How can a pair of helices hold on to a surface where greasy side chains, charged groups and exposed backbone lie close together? Burying the first is usually favorable, but burying the others costs hydrogen bonds to water. That is the problem posed by this site on natural killer cells antigen CD94 from Aquarana catesbeiana.

Target sequence: MDDWVLYRGKCYHFSDQSATWNNSQNFCESHNSSLAIIDNEKEMNFFNLLKSNYWIGLSRTQDDSGWVWTNGTLHSETIFNIVRQKLNRGEAEHVYQNDKGFKSDSGRYKKKWICSKRFSNHSP

The starting design, an 86-residue minibinder: SESERFWRALRRSRRTLLEGLAMLRERLRELKRERREARRDGSRGGRRRARELRRKVPMLKEAIREMAAEDMALMRRKVREFRARQ

The predicted pose of the binder on its target:
């Protein structure tokens, strides 16, 4: 995998393939990255220019939990709202993003994904 | 040698970033084509999409320009830092 985009100190990979949320995260981890964590407005606006549905690194596993990023931090809906889809009882909700915003879905469905990692001076 | 490893790693990093920029430039070409087709559609939906893309195309162009400049600046900084260690 050779096509990374540097933007504001992070590298991003936009997949050409589709996978479940878990397989997408495993792919990102195998490339020293994770599913994308969006923590600022400029990243959010940039990704909203892209048409395809992309898994990002945000999930909700229980009704009384908040939305949690893959690095363990909580998402504030003051930054962006998530349009929830009703899922089976006990099923985790995973967030995807497109040019319409952010929505939840079952992680078993296949979507493209975005990996992100910090750009390192020591990386090949 | 350390120098050979540095320059090899730098070339590989630059190649990867240039390939990412090429992908975004292709996406820009796709958006421009989509805007042209939406304008030809003539329907209310086509006109709405064309207006949306009129805004989005310049935004993507600016993002690509910013990324290309950031890529160049990063490569220059890496070389400066390596030379300072010599």
């Amino acid at each position: 995998m050779d096509d990374w985009v540097l933007y504001r100190g992070k590298c991003y990979h936009f997949s050409d393939q589709s996978a479940t949320w878990n397989n997408s995260q495993n792919f990102c981890e195998s490339h020293n990255s994770s599913l994308a964590i969006i923590d600022n407005e400029k990243e959010m606006n940039f990704f909203n220019l892209l048409k395809s549905n992309y898994w990002i690194g945000l999930s909700r596993t229980q009704d009384d939990s908040g939305w949690v990023w893959t690095n363990g931090t909580l998402h504030s809906e003051t930054i962006f709202n998530i349009v929830r889809q009703k899922l089976n009882r006990g099923e985790a909700e995973h967030v995807y993003q497109n040019d319409k915003g952010f929505k939840s879905d079952s992680g078993r469905y296949k979507k493209k994904w975005i990996c992100s990692k910090r750009f390192s001076n020591h990386s090949p | 040698s350390e120098s050979e490893r540095f320059w090899r790693a730098l070339r590989r990093s630059r190649r990867t970033l240039l390939e990412g920029l090429a992908m975004l430039r292709e996406r820009l070409r796709e958006l421009k084509r989509e805007r042209r087709e939406a304008r030809r559609d003539g329907s209310r939906g086509g006109r709405r999409r064309a207006r949306e893309l009129r805004r989005k195309v310049p935004m993507l162009k600016e993002a690509i320009r910013e990324m290309a400049a950031e890529d160049m600046a990063l490569m220059r900084r890496k070389v400066r830092e390596f030379r300072a260690r010599q």

Nothing here is measured in a lab: all structures are computed, and a predicted score decides each outcome. Each trial makes replacements in the best binder so far, called the parent, and is compared with it.

Problem 1. What happens on changing lysine 56 to tyrosine and glutamate 66 to arginine, both in the binder's second helix?

Solution. The pair scores below the parent and is dropped. Neither design can be placed reliably on the target, so contacts cannot explain the difference.

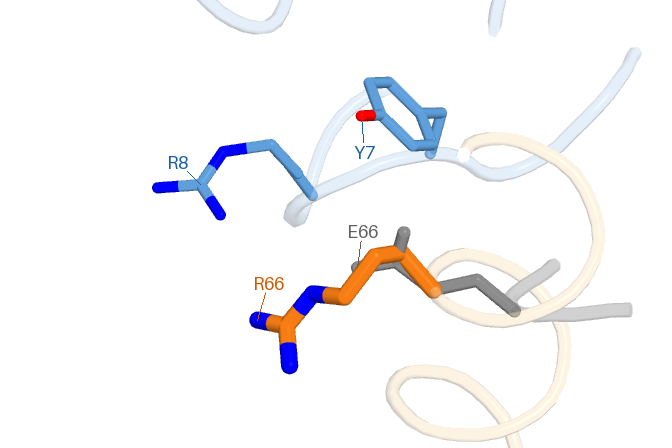
Glutamate 66 to arginine near target Tyr7 and Arg8, with the old side chain gray, the new one orange and target residues blue. These views use one predicted model apiece and draw its polar contacts as dashes; the discussion ignores those that don't recur across predictions.

Problem 2. How does the binder fare with glutamate 70 to glutamine and lysine 78 to glutamate, in the same helix?

Solution. It scores about level with the parent, which stays. Its position on the target remains uncertain, so this says little about either residue.

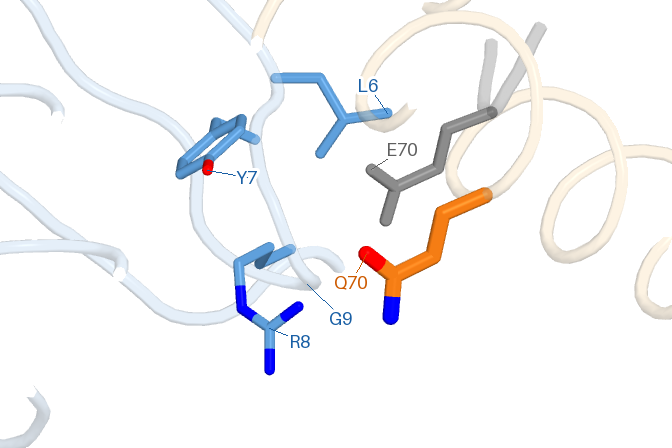
Glutamate 70 to glutamine, with target Leu6, Tyr7, Arg8 and Gly9.

Problem 3. What does serine 13 to arginine, in the first helix, do?

Solution. It is predicted to be highly advantageous and is carried forward. The binder now has a credible placement, in which Arg13 hydrogen-bonds to the backbone of target Asp2. A long, positive side chain plausibly suits this acidic end of the target better than a short, neutral one.

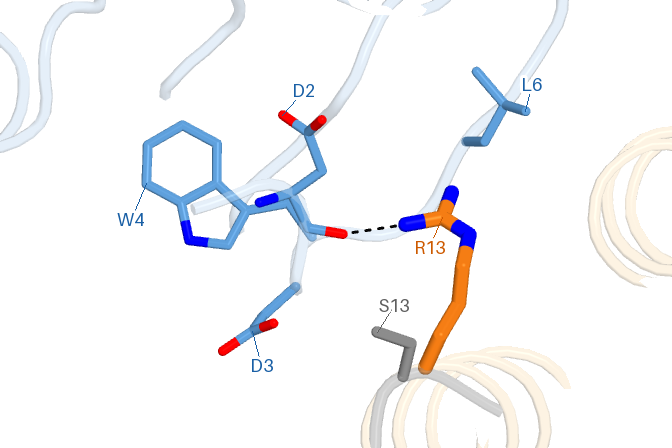
Serine 13 to arginine, with the old binder laid onto the new pose beside target Asp2, Asp3, Trp4 and Leu6.

Problem 4. What follows from threonine 16 to valine in the first helix and aspartate 71 to asparagine in the second?

Solution. This design scores above the parent and succeeds it. Thr16 bonded to the backbone of target Asp3 and lay against Asp3 and Trp4; Val16 rests on the hydrophobic Trp4 and Val5. Where Asp71 only grazed target Leu6, Asn71 packs there and bonds to its backbone, perhaps because an amide can donate a hydrogen bond. Binder Arg13 also gains a backbone bond to target Pro124. Neither replacement can be credited alone.

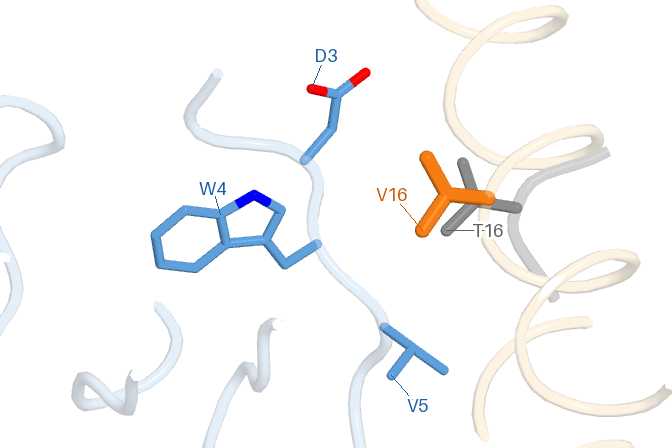
Threonine 16 to valine, with target Asp3, Trp4 and Val5.

Problem 5. What about leucine 24 to methionine in the first helix and alanine 63 to lysine in the second?

Solution. The pair is predicted to be severely damaging and is discarded. Both original residues sit against target Phe46, and after the change no reliable placement remains. A charge forced against this aromatic ring could be responsible, but the methionine may contribute.

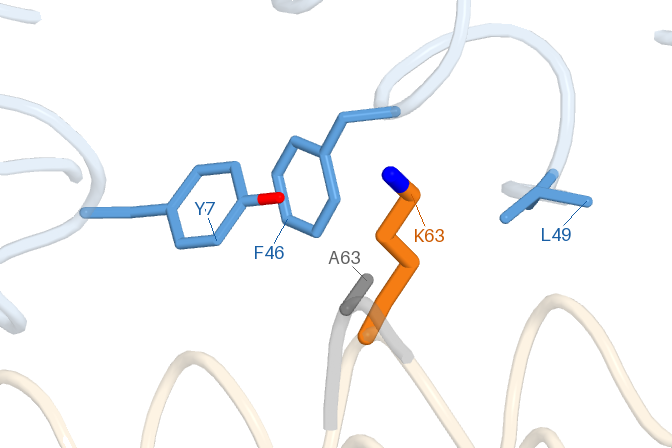
Alanine 63 to lysine, with target Tyr7, Phe46 and Leu49.

Problem 6. What is the effect of glutamate 34 to proline in the first helix?

Solution. It is predicted to be tolerated, with no clear gain, so the parent stays. Glu34 only brushes target Lys51, and Pro34 has no consistent contact. Proline often disturbs helices, but this position may be too peripheral for that to matter.

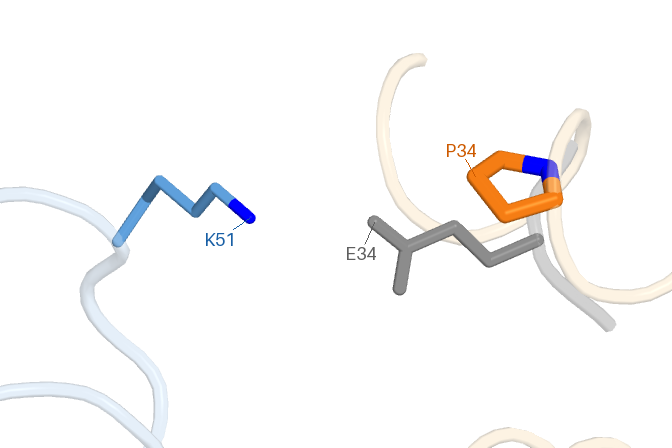
Glutamate 34 to proline, with target Lys51.

Problem 7. How do leucine 17 to isoleucine and leucine 74 to isoleucine, one in each helix, perform?

Solution. The design is inferior by the score and is set aside. Residue 17 still grazes target Val5, and residue 74 still meets target Leu6 and Phe119, so the local contacts offer no explanation. Elsewhere, binder Arg13 and Lys78 lose backbone bonds to target Pro124 and Asn121, suggesting that the altered branching shifts the fit.

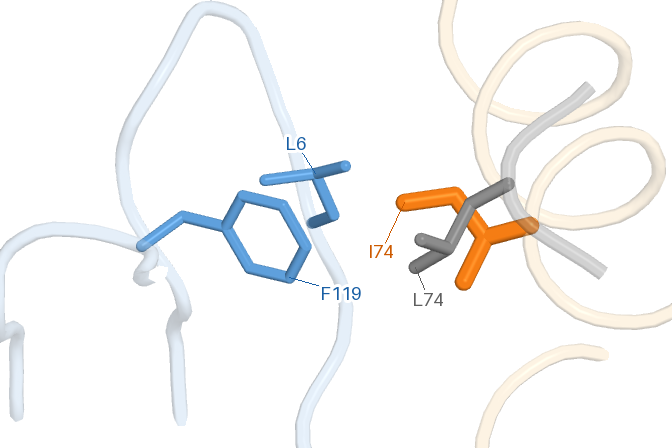
Leucine 74 to isoleucine, with target Leu6 and Phe119.

Problem 8. What comes of methionine 59 to valine and glutamate 70 to aspartate, both in the second helix?

Solution. A weaker binder is expected, and the parent stays. Met59 covers target Asn45 and Leu49, but Val59 reaches only Leu49. Asp70 retains glutamate's packing with target Leu6 and backbone bond to Arg8, while losing Tyr7 and the bond to Gly9. Shorter reach at either position may be the cost.

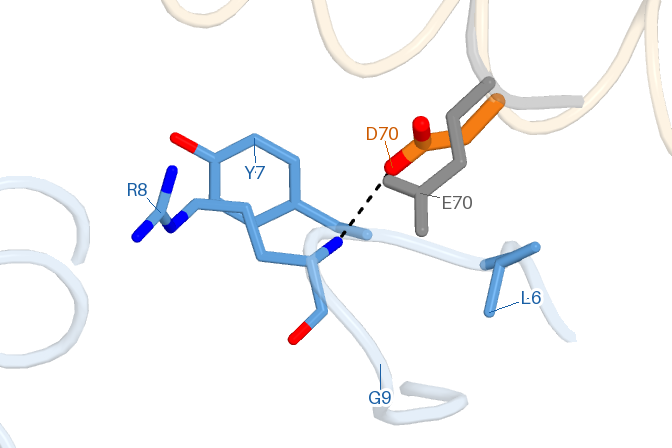
Glutamate 70 to aspartate, with target Leu6, Tyr7, Arg8 and Gly9.

Problem 9. What results from arginine 27 to isoleucine in the first helix and lysine 78 to tyrosine in the second?

Solution. The pair scores far below the parent and is dropped. Arg27 forms a salt bridge with target Asp99, bonds to the backbone of Leu49 and lies along Lys51; nonpolar Ile27 does none of this. Tyr78 still holds the target's tail, exchanging backbone bonds to Asn121 and Ser123 for one to His122. Losing the arginine seems the likelier cause, though it is not isolated.

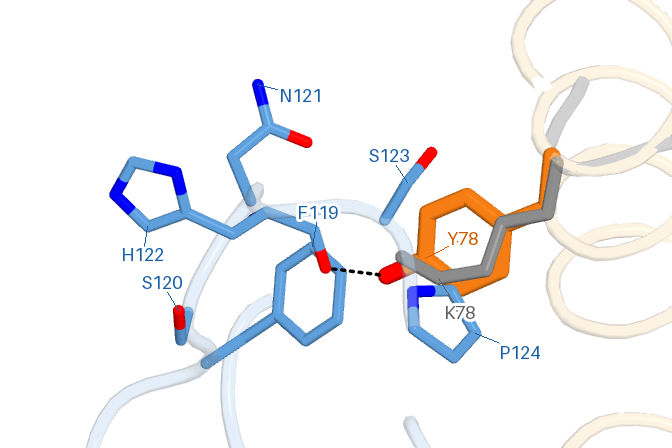
Lysine 78 to tyrosine, with target residues Phe119 through Pro124.

Problem 10. What does alanine 63 to phenylalanine do in the second helix?

Solution. It is predicted to be damaging, so alanine stays. Ala63 contacts just target Phe46, whereas the ring also reaches Tyr7, Lys42, Asn45 and Leu49. However, binder Val16 leaves target Val5, and binder Lys56 loses its backbone bond to target Asp99. Bulk here may push the partners out of alignment, which would also fit the earlier lysine result.

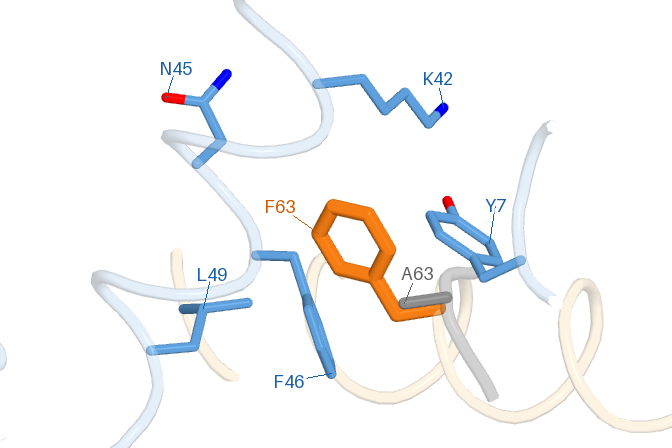
Alanine 63 to phenylalanine, with target Tyr7, Lys42, Asn45, Phe46 and Leu49.

Problem 11. How does the design respond to arginine 12 to tyrosine in the first helix and asparagine 71 to valine in the second?

Solution. It scores below the parent and is not kept. Tyr12 gives up arginine's salt bridge to target Asp3 and finds no lasting partner. Val71 still touches target Leu6, but its side chain cannot hydrogen-bond to the backbone. Either polar loss could outweigh the new contacts nearby, such as binder Leu17 with target Trp4.

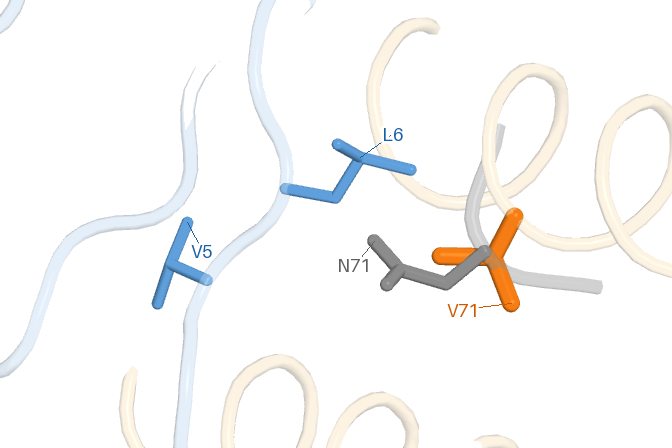
Asparagine 71 to valine, with target Val5 and Leu6.

Problem 12. What happens with glutamate 70 to valine alone, in the second helix?

Solution. This is expected to be a weaker binder, and the parent remains. Valine keeps contact with target Leu6 but loses Tyr7 and the backbone bonds to Arg8 and Gly9. Binder Glu66 also loses its hydrogen bond to target Tyr7. The exposed backbone here appears to prefer a polar neighbor.

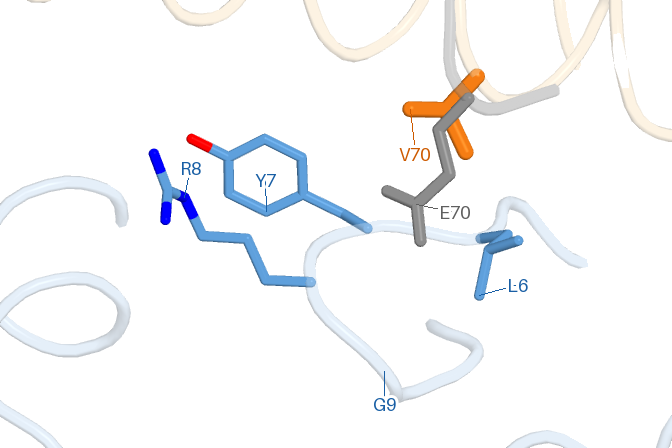
Glutamate 70 to valine, with target Leu6, Tyr7, Arg8 and Gly9.

Problem 13. What about arginine 27 to lysine in the first helix and methionine 59 to histidine in the second?

Solution. By the score, the pair is greatly inferior, and it is discarded. Lys27 preserves the charge and the bond to target Leu49's backbone, but misses the Asp99 salt bridge while staying near the target's positive Lys51. His59 loses target Asn45 and only skims Leu49. Arginine's longer, forked side chain, methionine's flexible packing or both may matter.

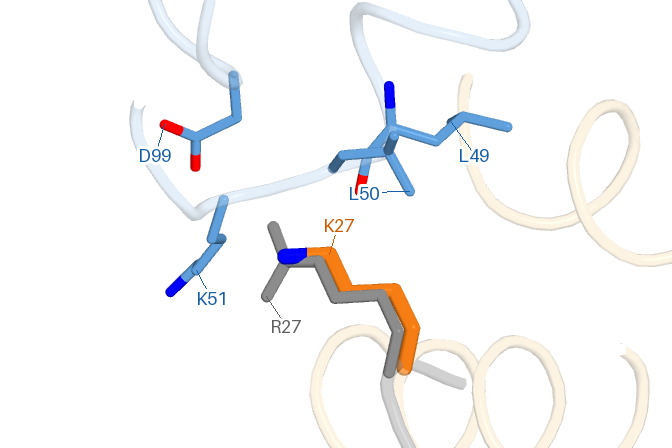
Arginine 27 to lysine, with target Leu49, Leu50, Lys51 and Asp99.

Problem 14. What follows when methionine 59 to valine accompanies asparagine 71 to phenylalanine in the second helix?

Solution. A much weaker binder is predicted, so neither is kept. Val59 again loses target Asn45, and Phe71 gives up both packing and hydrogen bonding with target Leu6. The drop exceeds that of the other Val59 trial, which suggests a role for Asn71 without isolating it.

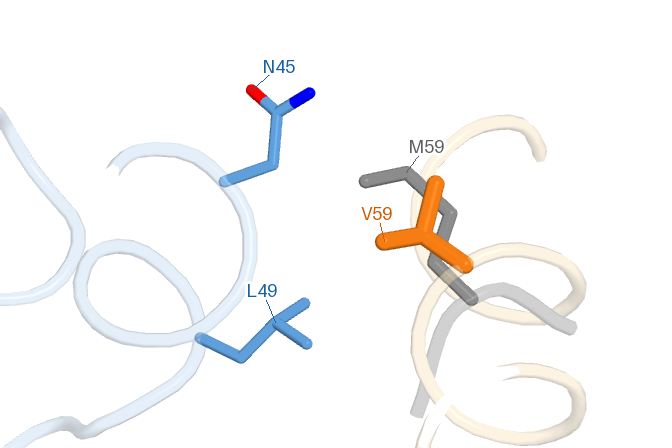
Methionine 59 to valine, with target Asn45 and Leu49.

Problem 15. How do methionine 23 to glutamate in the first helix and arginine 49 to glutamate in the second fare?

Solution. They score far below the parent, which stays. Met23 rests on target Phe14 and Arg49 is at the edge of contact with target Asp99, but neither glutamate holds a partner. Binder Val16 also loses target Trp4 and Val5. Negative charge is plausibly unwelcome beside either an aromatic ring or an aspartate.

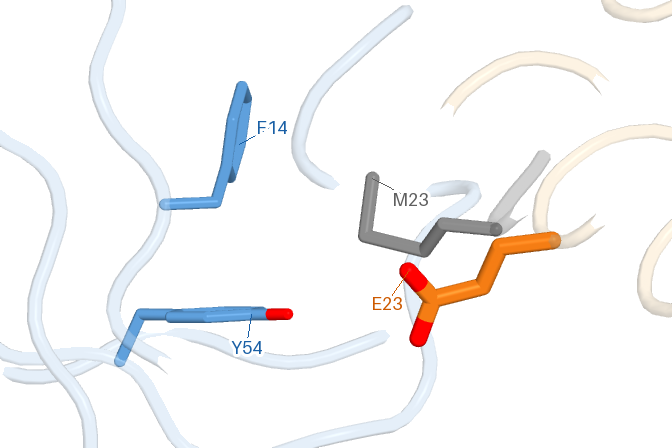
Methionine 23 to glutamate, with target Phe14 and Tyr54.

Problem 16. What is the effect of leucine 17 to arginine in the first helix and arginine 49 to tyrosine in the second?

Solution. The pair is predicted to be damaging and is dropped. Both positions remain marginal, 17 near target Val5 and 49 near target Asp99 and now Lys100. Binder Val16 slips off target Val5, but the contacts give no clear cause.

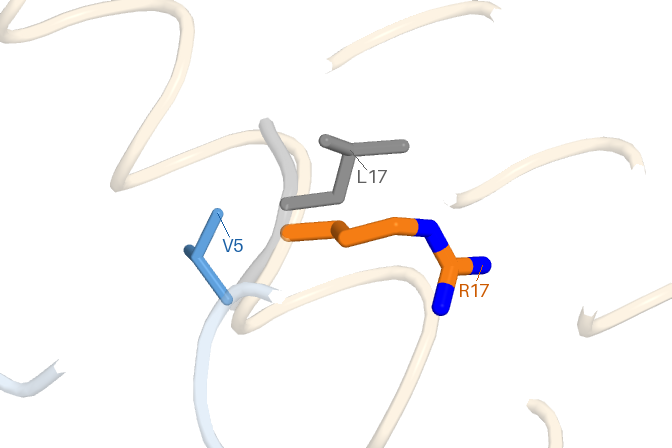
Leucine 17 to arginine, with target Val5.

Problem 17. What comes of glycine 20 to valine in the first helix and glutamate 70 to glutamine in the second?

Solution. The design is superior by the score, and both replacements are kept. Gly20 had no stable contact, whereas Val20 settles against target Val5 and Phe14, probably filling a hydrophobic gap. Gln70 retains only the backbone bond to target Arg8. Binder Val16 loses its packing, and binder Arg13 its bond to target Pro124. The contacts point toward Val20 as the source of the gain, but it is never tested alone.

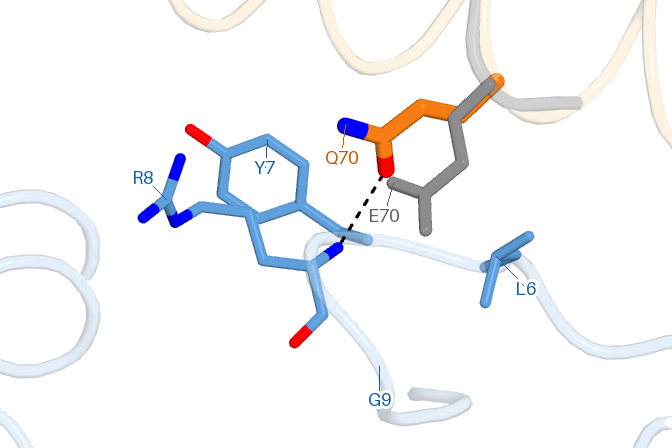
Glutamate 70 to glutamine, with target Leu6, Tyr7, Arg8 and Gly9.

This last design is the best overall and is expected to be a far stronger binder than the start, with a confidently predicted interface. It carries serine 13 to arginine, threonine 16 to valine, glycine 20 to valine, glutamate 70 to glutamine and aspartate 71 to asparagine.

Final sequence: SESERFWRALRRRRRVLLEVLAMLRERLRELKRERREARRDGSRGGRRRARELRRKVPMLKEAIREMAAQNMALMRRKVREFRARQ

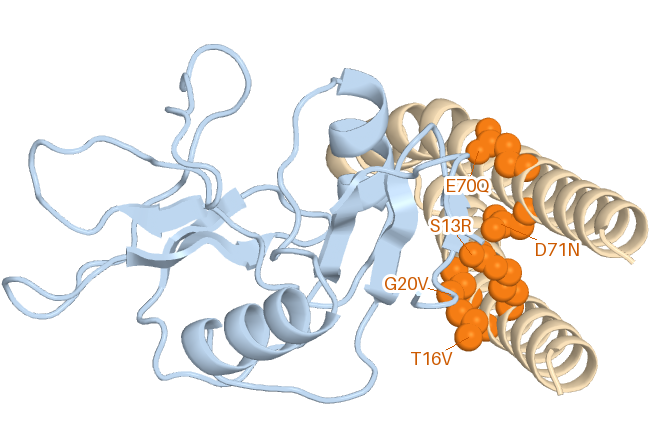
The final complex, with the target pale blue, the binder pale orange and side chains that differ from the start as orange spheres.

The predictions favor a hydrophobic center that fits without crowding. Binder Val20 and Met67 cover the target's strand residues Val5, Tyr7 and Phe14. Binder Leu24 and a small Ala63 meet target Phe46, binder Met59 and Leu60 meet target Leu49, and binder Leu74 meets target Leu6 and Phe119.

Around that center, they favor arginines at binder positions 12 and 13 for target Asp3, and at 27 for target Asp99; of the gains, only Arg13's is isolated. Binder Glu66 pairs with target Arg8 and Lys42, while polar side chains at 70 and 71 bond to the target's backbone at Arg8 and Leu6.

Single replacements argue against a bulky ring at 63 and a nonpolar valine at 70. Less directly, paired replacements argue against giving up Arg12, Arg27 or Asn71, shortening Met59, or placing a charge against the target's phenylalanines.